# Mutations in a nanobody designed against archease

The target is archease from a Nitrososphaerales archaeon.

Target sequence: MSQVRYRMLEHMTDAYIEAYGRDLNEAYSNAAYALTDTVVDIEKVYTEFSKVIEVQGYDLLNLLYNWLEAVLLEMQVEQNVYRAFSTTVSKDDEQWVLRAECFGEKFLAEKHHPKVEVKAVTYHLMEVFQEGNRFVLRFLLDL

Starting nanobody, numbered sequentially: DVQLVESGGGLVQPGGSLRLSCAASESISSFDFIAWYRQGPGEQRELVAVIARSGNTYYADSVKGRFTISRDNAKNMVYLLMSNLRPEDTAVYYCNRGDKGPWGQGTQVTVSS

All structures and changes in binding described here are predictions, not measurements.

## Asparagine 56 to leucine, lysine 100 to histidine

Bearing these two mutations, the binder is predicted to bind less strongly. In the parent sequence, Asn56 (CDR2) grazes the target near Glu101, while Lys100 (CDR3) rests on target Glu48 and hydrogen-bonds to it through its backbone. The mutant cannot be placed reliably, and neither mutation can be singled out.

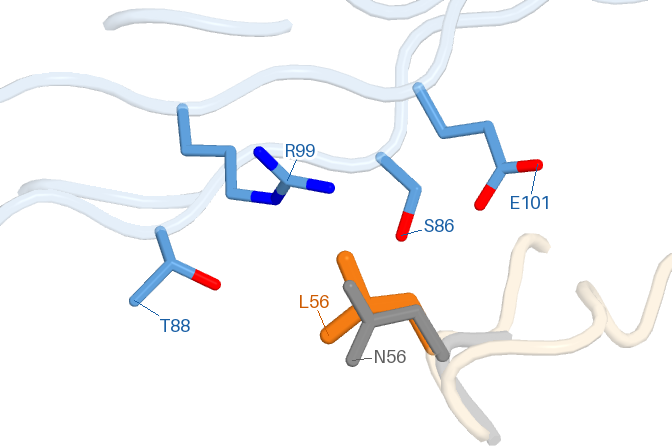
Asparagine 56 to leucine near target Ser86, Thr88, Arg99 and Glu101, with the old side chain gray, the new one orange and target residues blue. The close-ups each come from a single predicted structure, whose polar contacts are dashed; the text goes by what most predictions agree on, which may be fewer bonds.

## Serine 54 to tryptophan, threonine 57 to serine

This CDR2 pair renders the binder far less potent in predicted binding, with no dependable placement. Ser54 normally hydrogen-bonds to target Glu101, and the Thr57 backbone to target Ser86. A bulky tryptophan may be unable to replace the small hydroxyl, although its effect is not isolated.

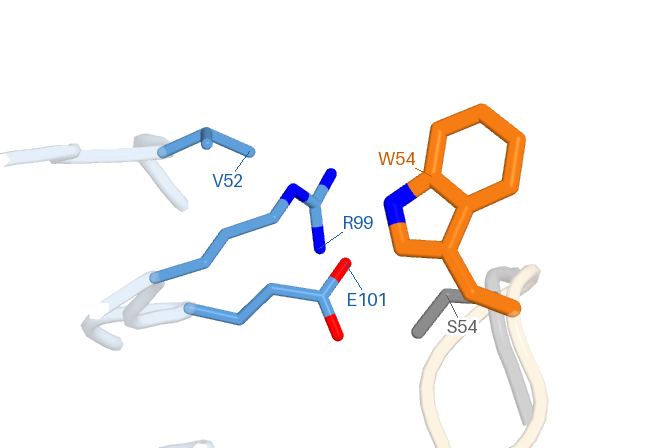
Serine 54 to tryptophan, overlaid on the parent pose, near target Val52, Arg99 and Glu101.

## Phenylalanine 33 to isoleucine, glycine 98 to phenylalanine

The predicted outlook for this mutant is strongly negative, and its binding mode is uncertain. Phe33 (CDR1) lies against target Thr47, Phe49, Ser50 and Phe103, while Gly98 (CDR3) skims target Thr47 and Glu48. Losing one ring, crowding the strand with another, or both could be responsible.

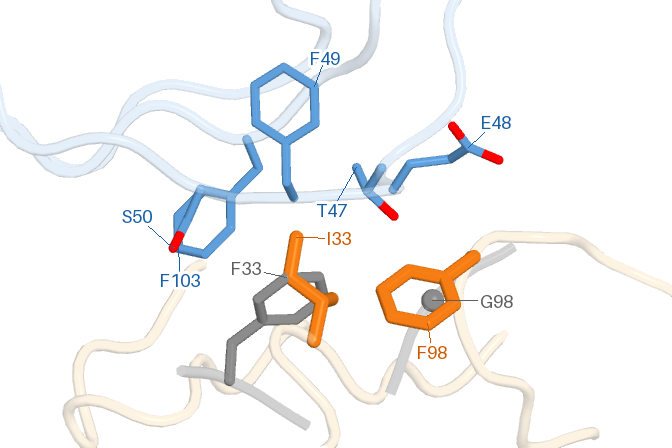
Phenylalanine 33 to isoleucine and glycine 98 to phenylalanine, beside target Thr47 to Ser50 and Phe103.

## Tyrosine 58 to tryptophan

In the model, tyrosine 58 to tryptophan seems to help binding greatly. This CDR2 tyrosine hydrogen-bonds to target Arg5 and Arg83 and touches Ala84. Tryptophan gives up both bonds but lies against Arg83 as well as Ala84, suggesting that this strand rewards a broad aromatic face more than a hydroxyl. The mutant becomes the parent sequence.

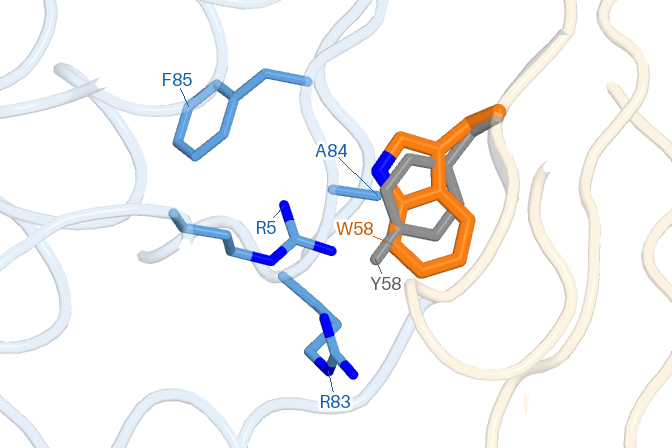
Tyrosine 58 to tryptophan among target Arg5, Arg83, Ala84 and Phe85.

## Aspartate 32 to asparagine, tryptophan 58 to glutamate

With these mutations, predicted affinity falls sharply and no convincing complex forms. Asp32 (CDR1) only brushes target Ser50, whereas Trp58 covers target Arg83 and Ala84. Glutamate could in principle pair with the arginine, but it lacks the ring's surface. Either mutation may contribute.

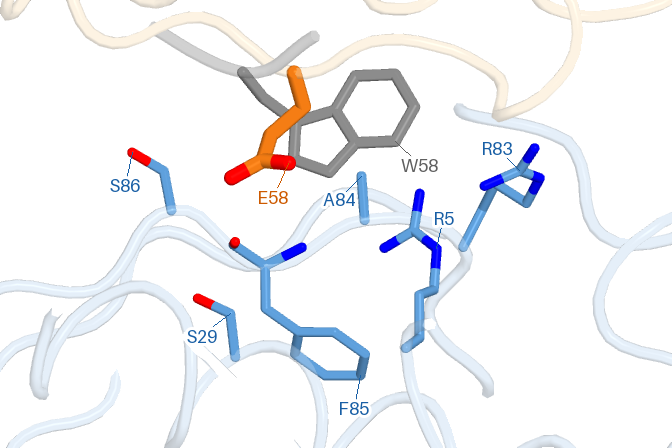
Tryptophan 58 to glutamate near target Arg5, Arg83, Ala84 and Ser86.

## Phenylalanine 33 to tyrosine, aspartate 99 to tyrosine

Bearing both tyrosines, the binder is expected to bind far less strongly, and its position is unresolved. Asp99 (CDR3) normally touches target Tyr46 and hydrogen-bonds to Thr47 and Glu48. A large ring could disrupt that network, and a hydroxyl added to binder Phe33 may fit poorly.

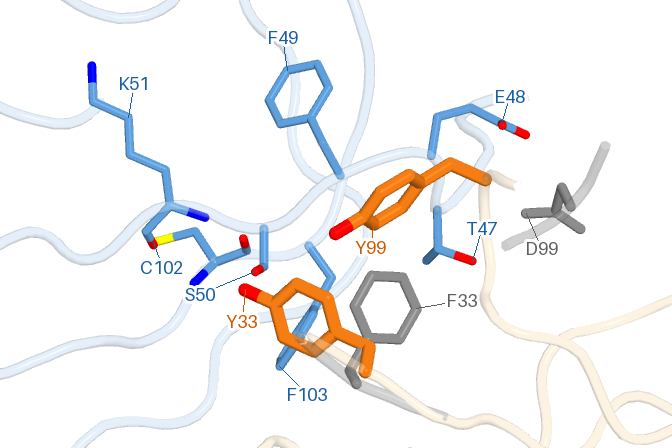
Phenylalanine 33 and aspartate 99 to tyrosine, overlaid on the parent pose, near target Thr47 to Lys51 and Phe103.

## Aspartate 32 to leucine, tryptophan 58 to tyrosine

These mutations render the binder much less potent in the prediction, leaving no trustworthy pose. Restoring tyrosine presumably surrenders tryptophan's advantage at target Arg83. Leucine also removes a charge near target Ser50, at an unknown cost.

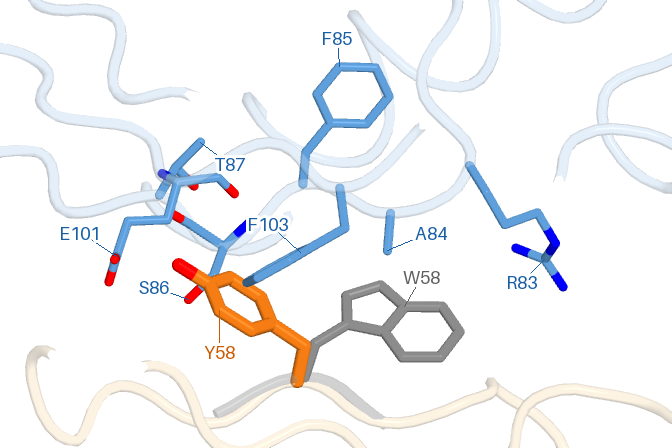
Tryptophan 58 to tyrosine, overlaid on the parent pose, near target Arg83 to Thr87 and Phe103.

## Phenylalanine 33 to arginine, valine 50 to arginine, alanine 52 to methionine, serine 54 to alanine

The computed outlook for these four mutations is strongly negative, with no settled binding mode. Binder Phe33, Val50 and Ala52 all contact target Phe103, and charged or longer side chains probably suit this nonpolar patch poorly. Alanine also lacks the hydroxyl that binds target Glu101.

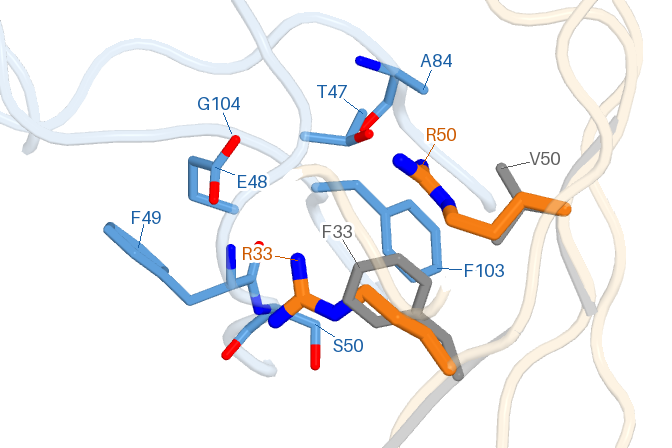
Phenylalanine 33 and valine 50 to arginine, overlaid on the parent pose, near target Phe49, Ala84 and Phe103.

## Aspartate 99 to methionine, lysine 100 to threonine

In the model, this CDR3 pair seems to hurt binding. The binder shifts: Met99 meets target Val39, Met75 and Phe107, and Thr100 finds no stable partner. Both positions lose their hydrogen bonds to target Thr47 or Glu48, and framework Leu47 leaves target Thr47. The new hydrophobic contacts apparently do not compensate.

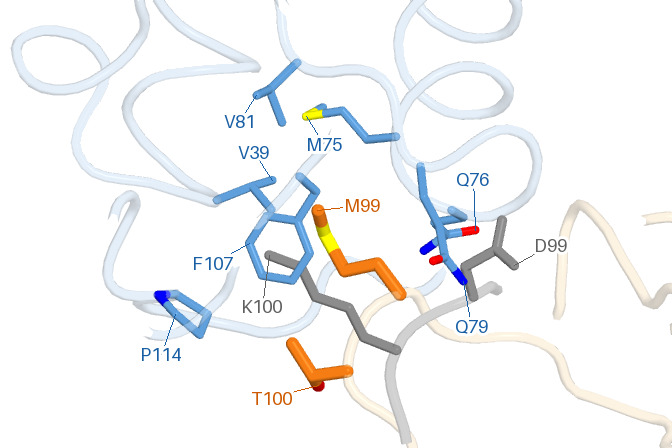
Aspartate 99 to methionine and lysine 100 to threonine, with the parent overlaid on the new pose, near target Val39, Met75 and Phe107.

## Aspartate 32 to asparagine

Through this mutation alone, predicted affinity falls steeply and the pose becomes unreliable. The slight contact between Asp32 and target Ser50 does not explain so large a loss.

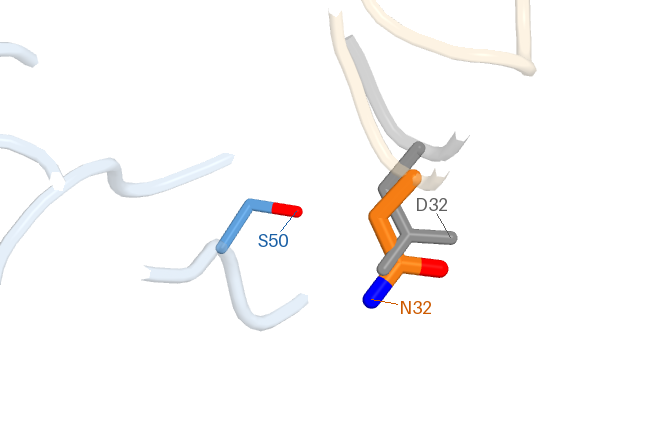
Aspartate 32 to asparagine beside target Ser50.

## Asparagine 56 to phenylalanine, glycine 98 to valine

Bearing these mutations, the binder is predicted to bind far more weakly, without a clear placement. In this parent sequence Asn56 hydrogen-bonds to target Glu101, which a phenyl ring cannot do. Valine also adds bulk beside target Thr47 and Glu48.

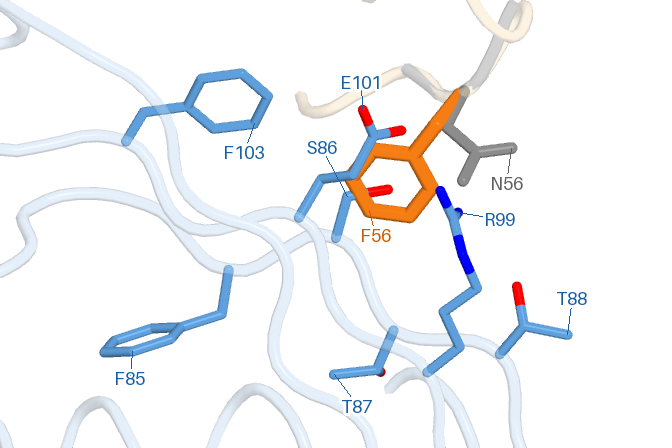
Asparagine 56 to phenylalanine, overlaid on the parent pose, near target Ser86, Thr88, Arg99 and Glu101.

## Lysine 100 to arginine

Lysine 100 to arginine leaves predicted potency about the same. Arginine touches target Tyr46 and forms salt bridges with Glu48 and Glu105, but it loses the backbone bond to Glu48 and approaches the like-charged target Lys111. These effects may cancel, and the parent sequence is kept.

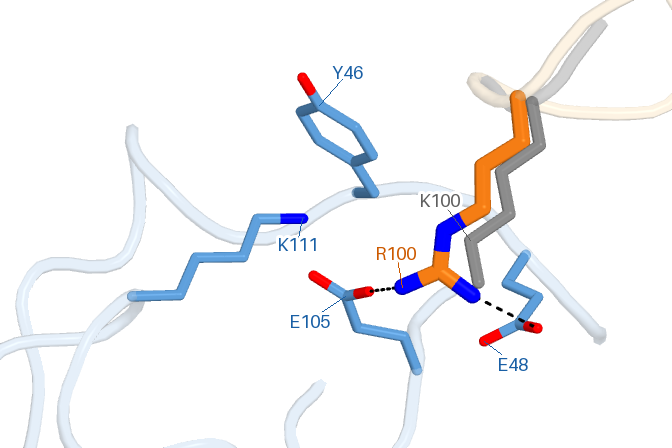
Lysine 100 to arginine among target Tyr46, Glu48, Glu105 and Lys111.

## Glycine 98 to tyrosine

The predicted outlook for glycine 98 to tyrosine is strongly negative. As with phenylalanine and valine here, no credible complex emerges, and this time the mutation stands alone. The binder may need glycine's small size or flexibility beside target Thr47 and Glu48.

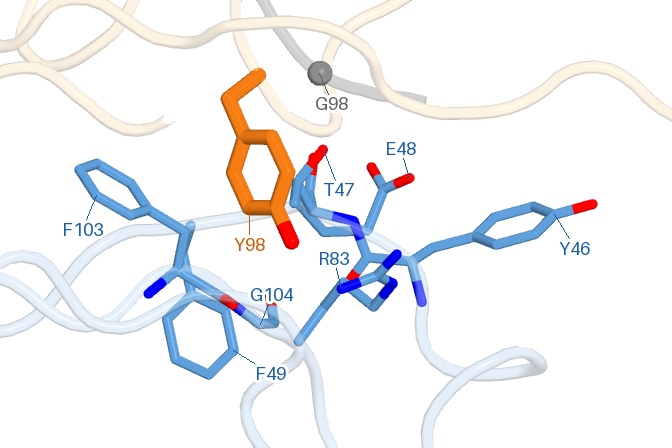
Glycine 98 to tyrosine, overlaid on the parent pose, near target Tyr46 to Phe49 and Phe103.

## Aspartate 32 to asparagine, lysine 100 to arginine

Together, these mutations seem to hurt modelled binding badly. Arg100 bridges to target Glu48 and Glu105, and Asn32 still grazes target Ser50, but binder Asp99 loses its main-chain pairing with target Thr47. Since arginine alone is neutral, Asn32 is the likelier cause.

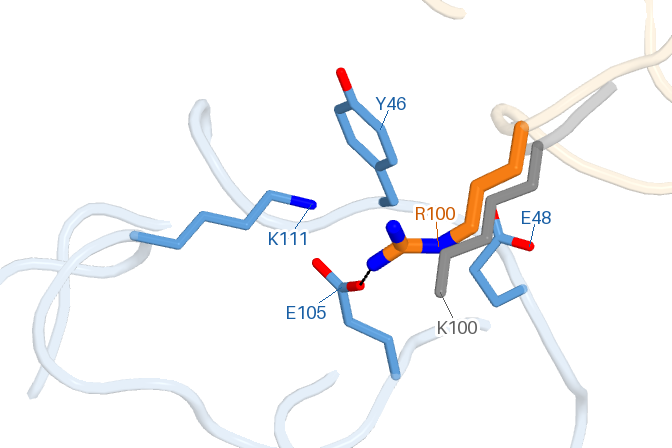
Lysine 100 to arginine near target Tyr46, Glu48, Glu105 and Lys111.

## Phenylalanine 33 to asparagine, arginine 53 to lysine

With these two mutations, predicted affinity rises. Asn33 hydrogen-bonds to the backbone of target Thr47 and Phe49 while still touching Phe49 and Phe103, so an amide appears to suit this strand edge. Position 53 (CDR2) makes no steady contact before or after, but its contribution cannot be excluded.

Elsewhere, binder Tyr37 gains contact with target Tyr46, and binder Val50 with target Thr47. Binder Asp99 loses its bonds to that threonine's backbone, and binder Lys64 its salt bridge to target Glu26. The mutant becomes the parent sequence.

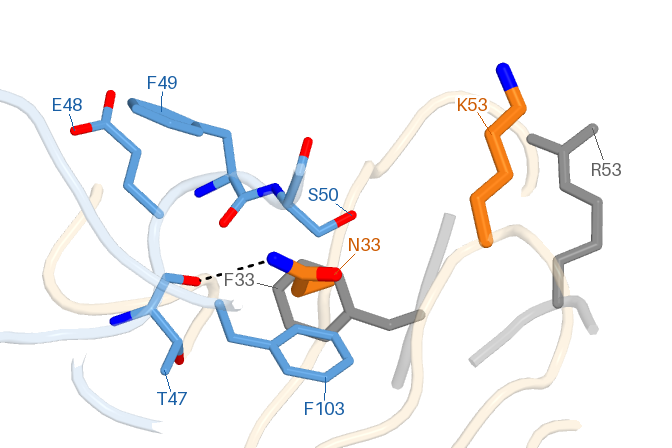
Phenylalanine 33 to asparagine and arginine 53 to lysine, with target Thr47 to Ser50 and Phe103.

## Aspartate 32 to asparagine, asparagine 33 to phenylalanine, aspartate 99 to glutamate, lysine 100 to arginine

Bearing these four mutations, the binder is predicted to bind more strongly. Phe33 trades the amide's hydrogen bonds for contact with target Thr47 through Ser50 and Phe103. Glu99 gives up aspartate's contacts with target Tyr46 and Lys111, but both it and Arg100 now bond to target Glu48 through their backbones. The salt bridge from binder Lys64 to target Glu26 returns.

Asn32 remains peripheral. This mutant differs from the unfavorable Asn32–Arg100 pair only by Lys53 and Glu99, so one or both evidently change the context. It becomes the parent sequence.

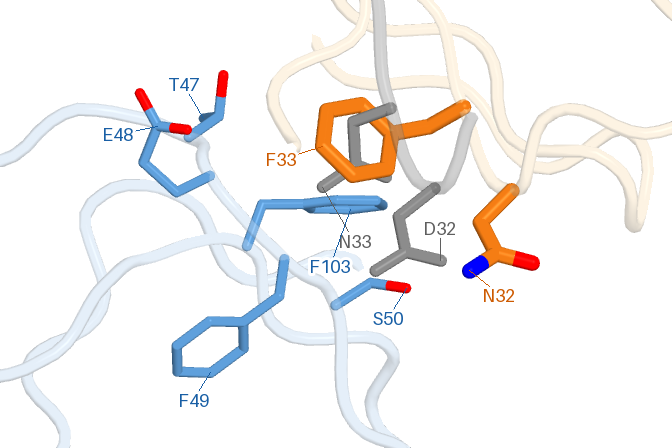
Asparagine 33 to phenylalanine and aspartate 32 to asparagine, beside target Thr47 to Ser50 and Phe103.

## Alanine 52 to serine, tryptophan 58 to tyrosine

This pair renders the binder far less potent in predicted binding. Ser52 keeps contact with target Phe103 and adds a hydrogen bond to Glu101. Tyr58 regains its bonds to target Arg5 and Arg83 but no longer lies against Arg83, and binder Thr57 loses its backbone bond to target Ser86. The result fits a preference for tryptophan, although serine may share responsibility.

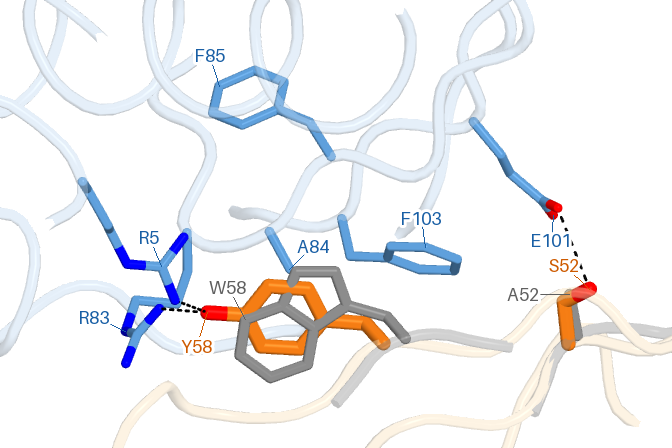
Tryptophan 58 to tyrosine and alanine 52 to serine, near target Arg5, Arg83, Ala84, Glu101 and Phe103.

## The resulting design

The best design carries Asn32, Lys53, Trp58, Glu99 and Arg100. It is predicted to bind far better than the starting nanobody, with a confidently modelled interface.

Final sequence: DVQLVESGGGLVQPGGSLRLSCAASESISSFNFIAWYRQGPGEQRELVAVIAKSGNTWYADSVKGRFTISRDNAKNMVYLLMSNLRPEDTAVYYCNRGERGPWGQGTQVTVSS

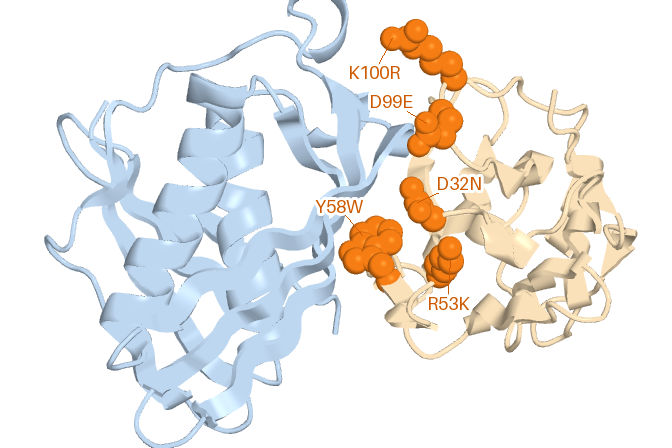
The final complex, with the target pale blue, the binder pale orange and side chains that differ from the start as orange spheres.

## What the predictions favor

The clearest preference is for tryptophan at binder position 58, against target Arg83 and Ala84. Around target Phe103, the predictions favor compact nonpolar residues at binder positions 50 and 52, with phenylalanine at 33, where asparagine is also accommodated. Small polar side chains at 54 and 56 supply hydrogen bonds to target Glu101.

Along target Tyr46 to Ser50, the favored binder keeps glycine at 98, an acidic residue at 99 and a basic one at 100, with backbone bonds to Glu48. Framework Tyr37, Leu47 and Trp103 contact target Tyr46 or Thr47, while framework Asp61 and Lys64 pair with target Arg5 and Glu26. These framework positions were not varied.

The predictions argue against bulk at binder position 98 and, less directly, against hydrophobic replacements at 54, 56 and 99 or charges facing target Phe103. Extra hydrogen bonds or salt bridges do not assure a predicted gain, and even a peripheral mutation such as aspartate 32 to asparagine needs to be judged in its full sequence context.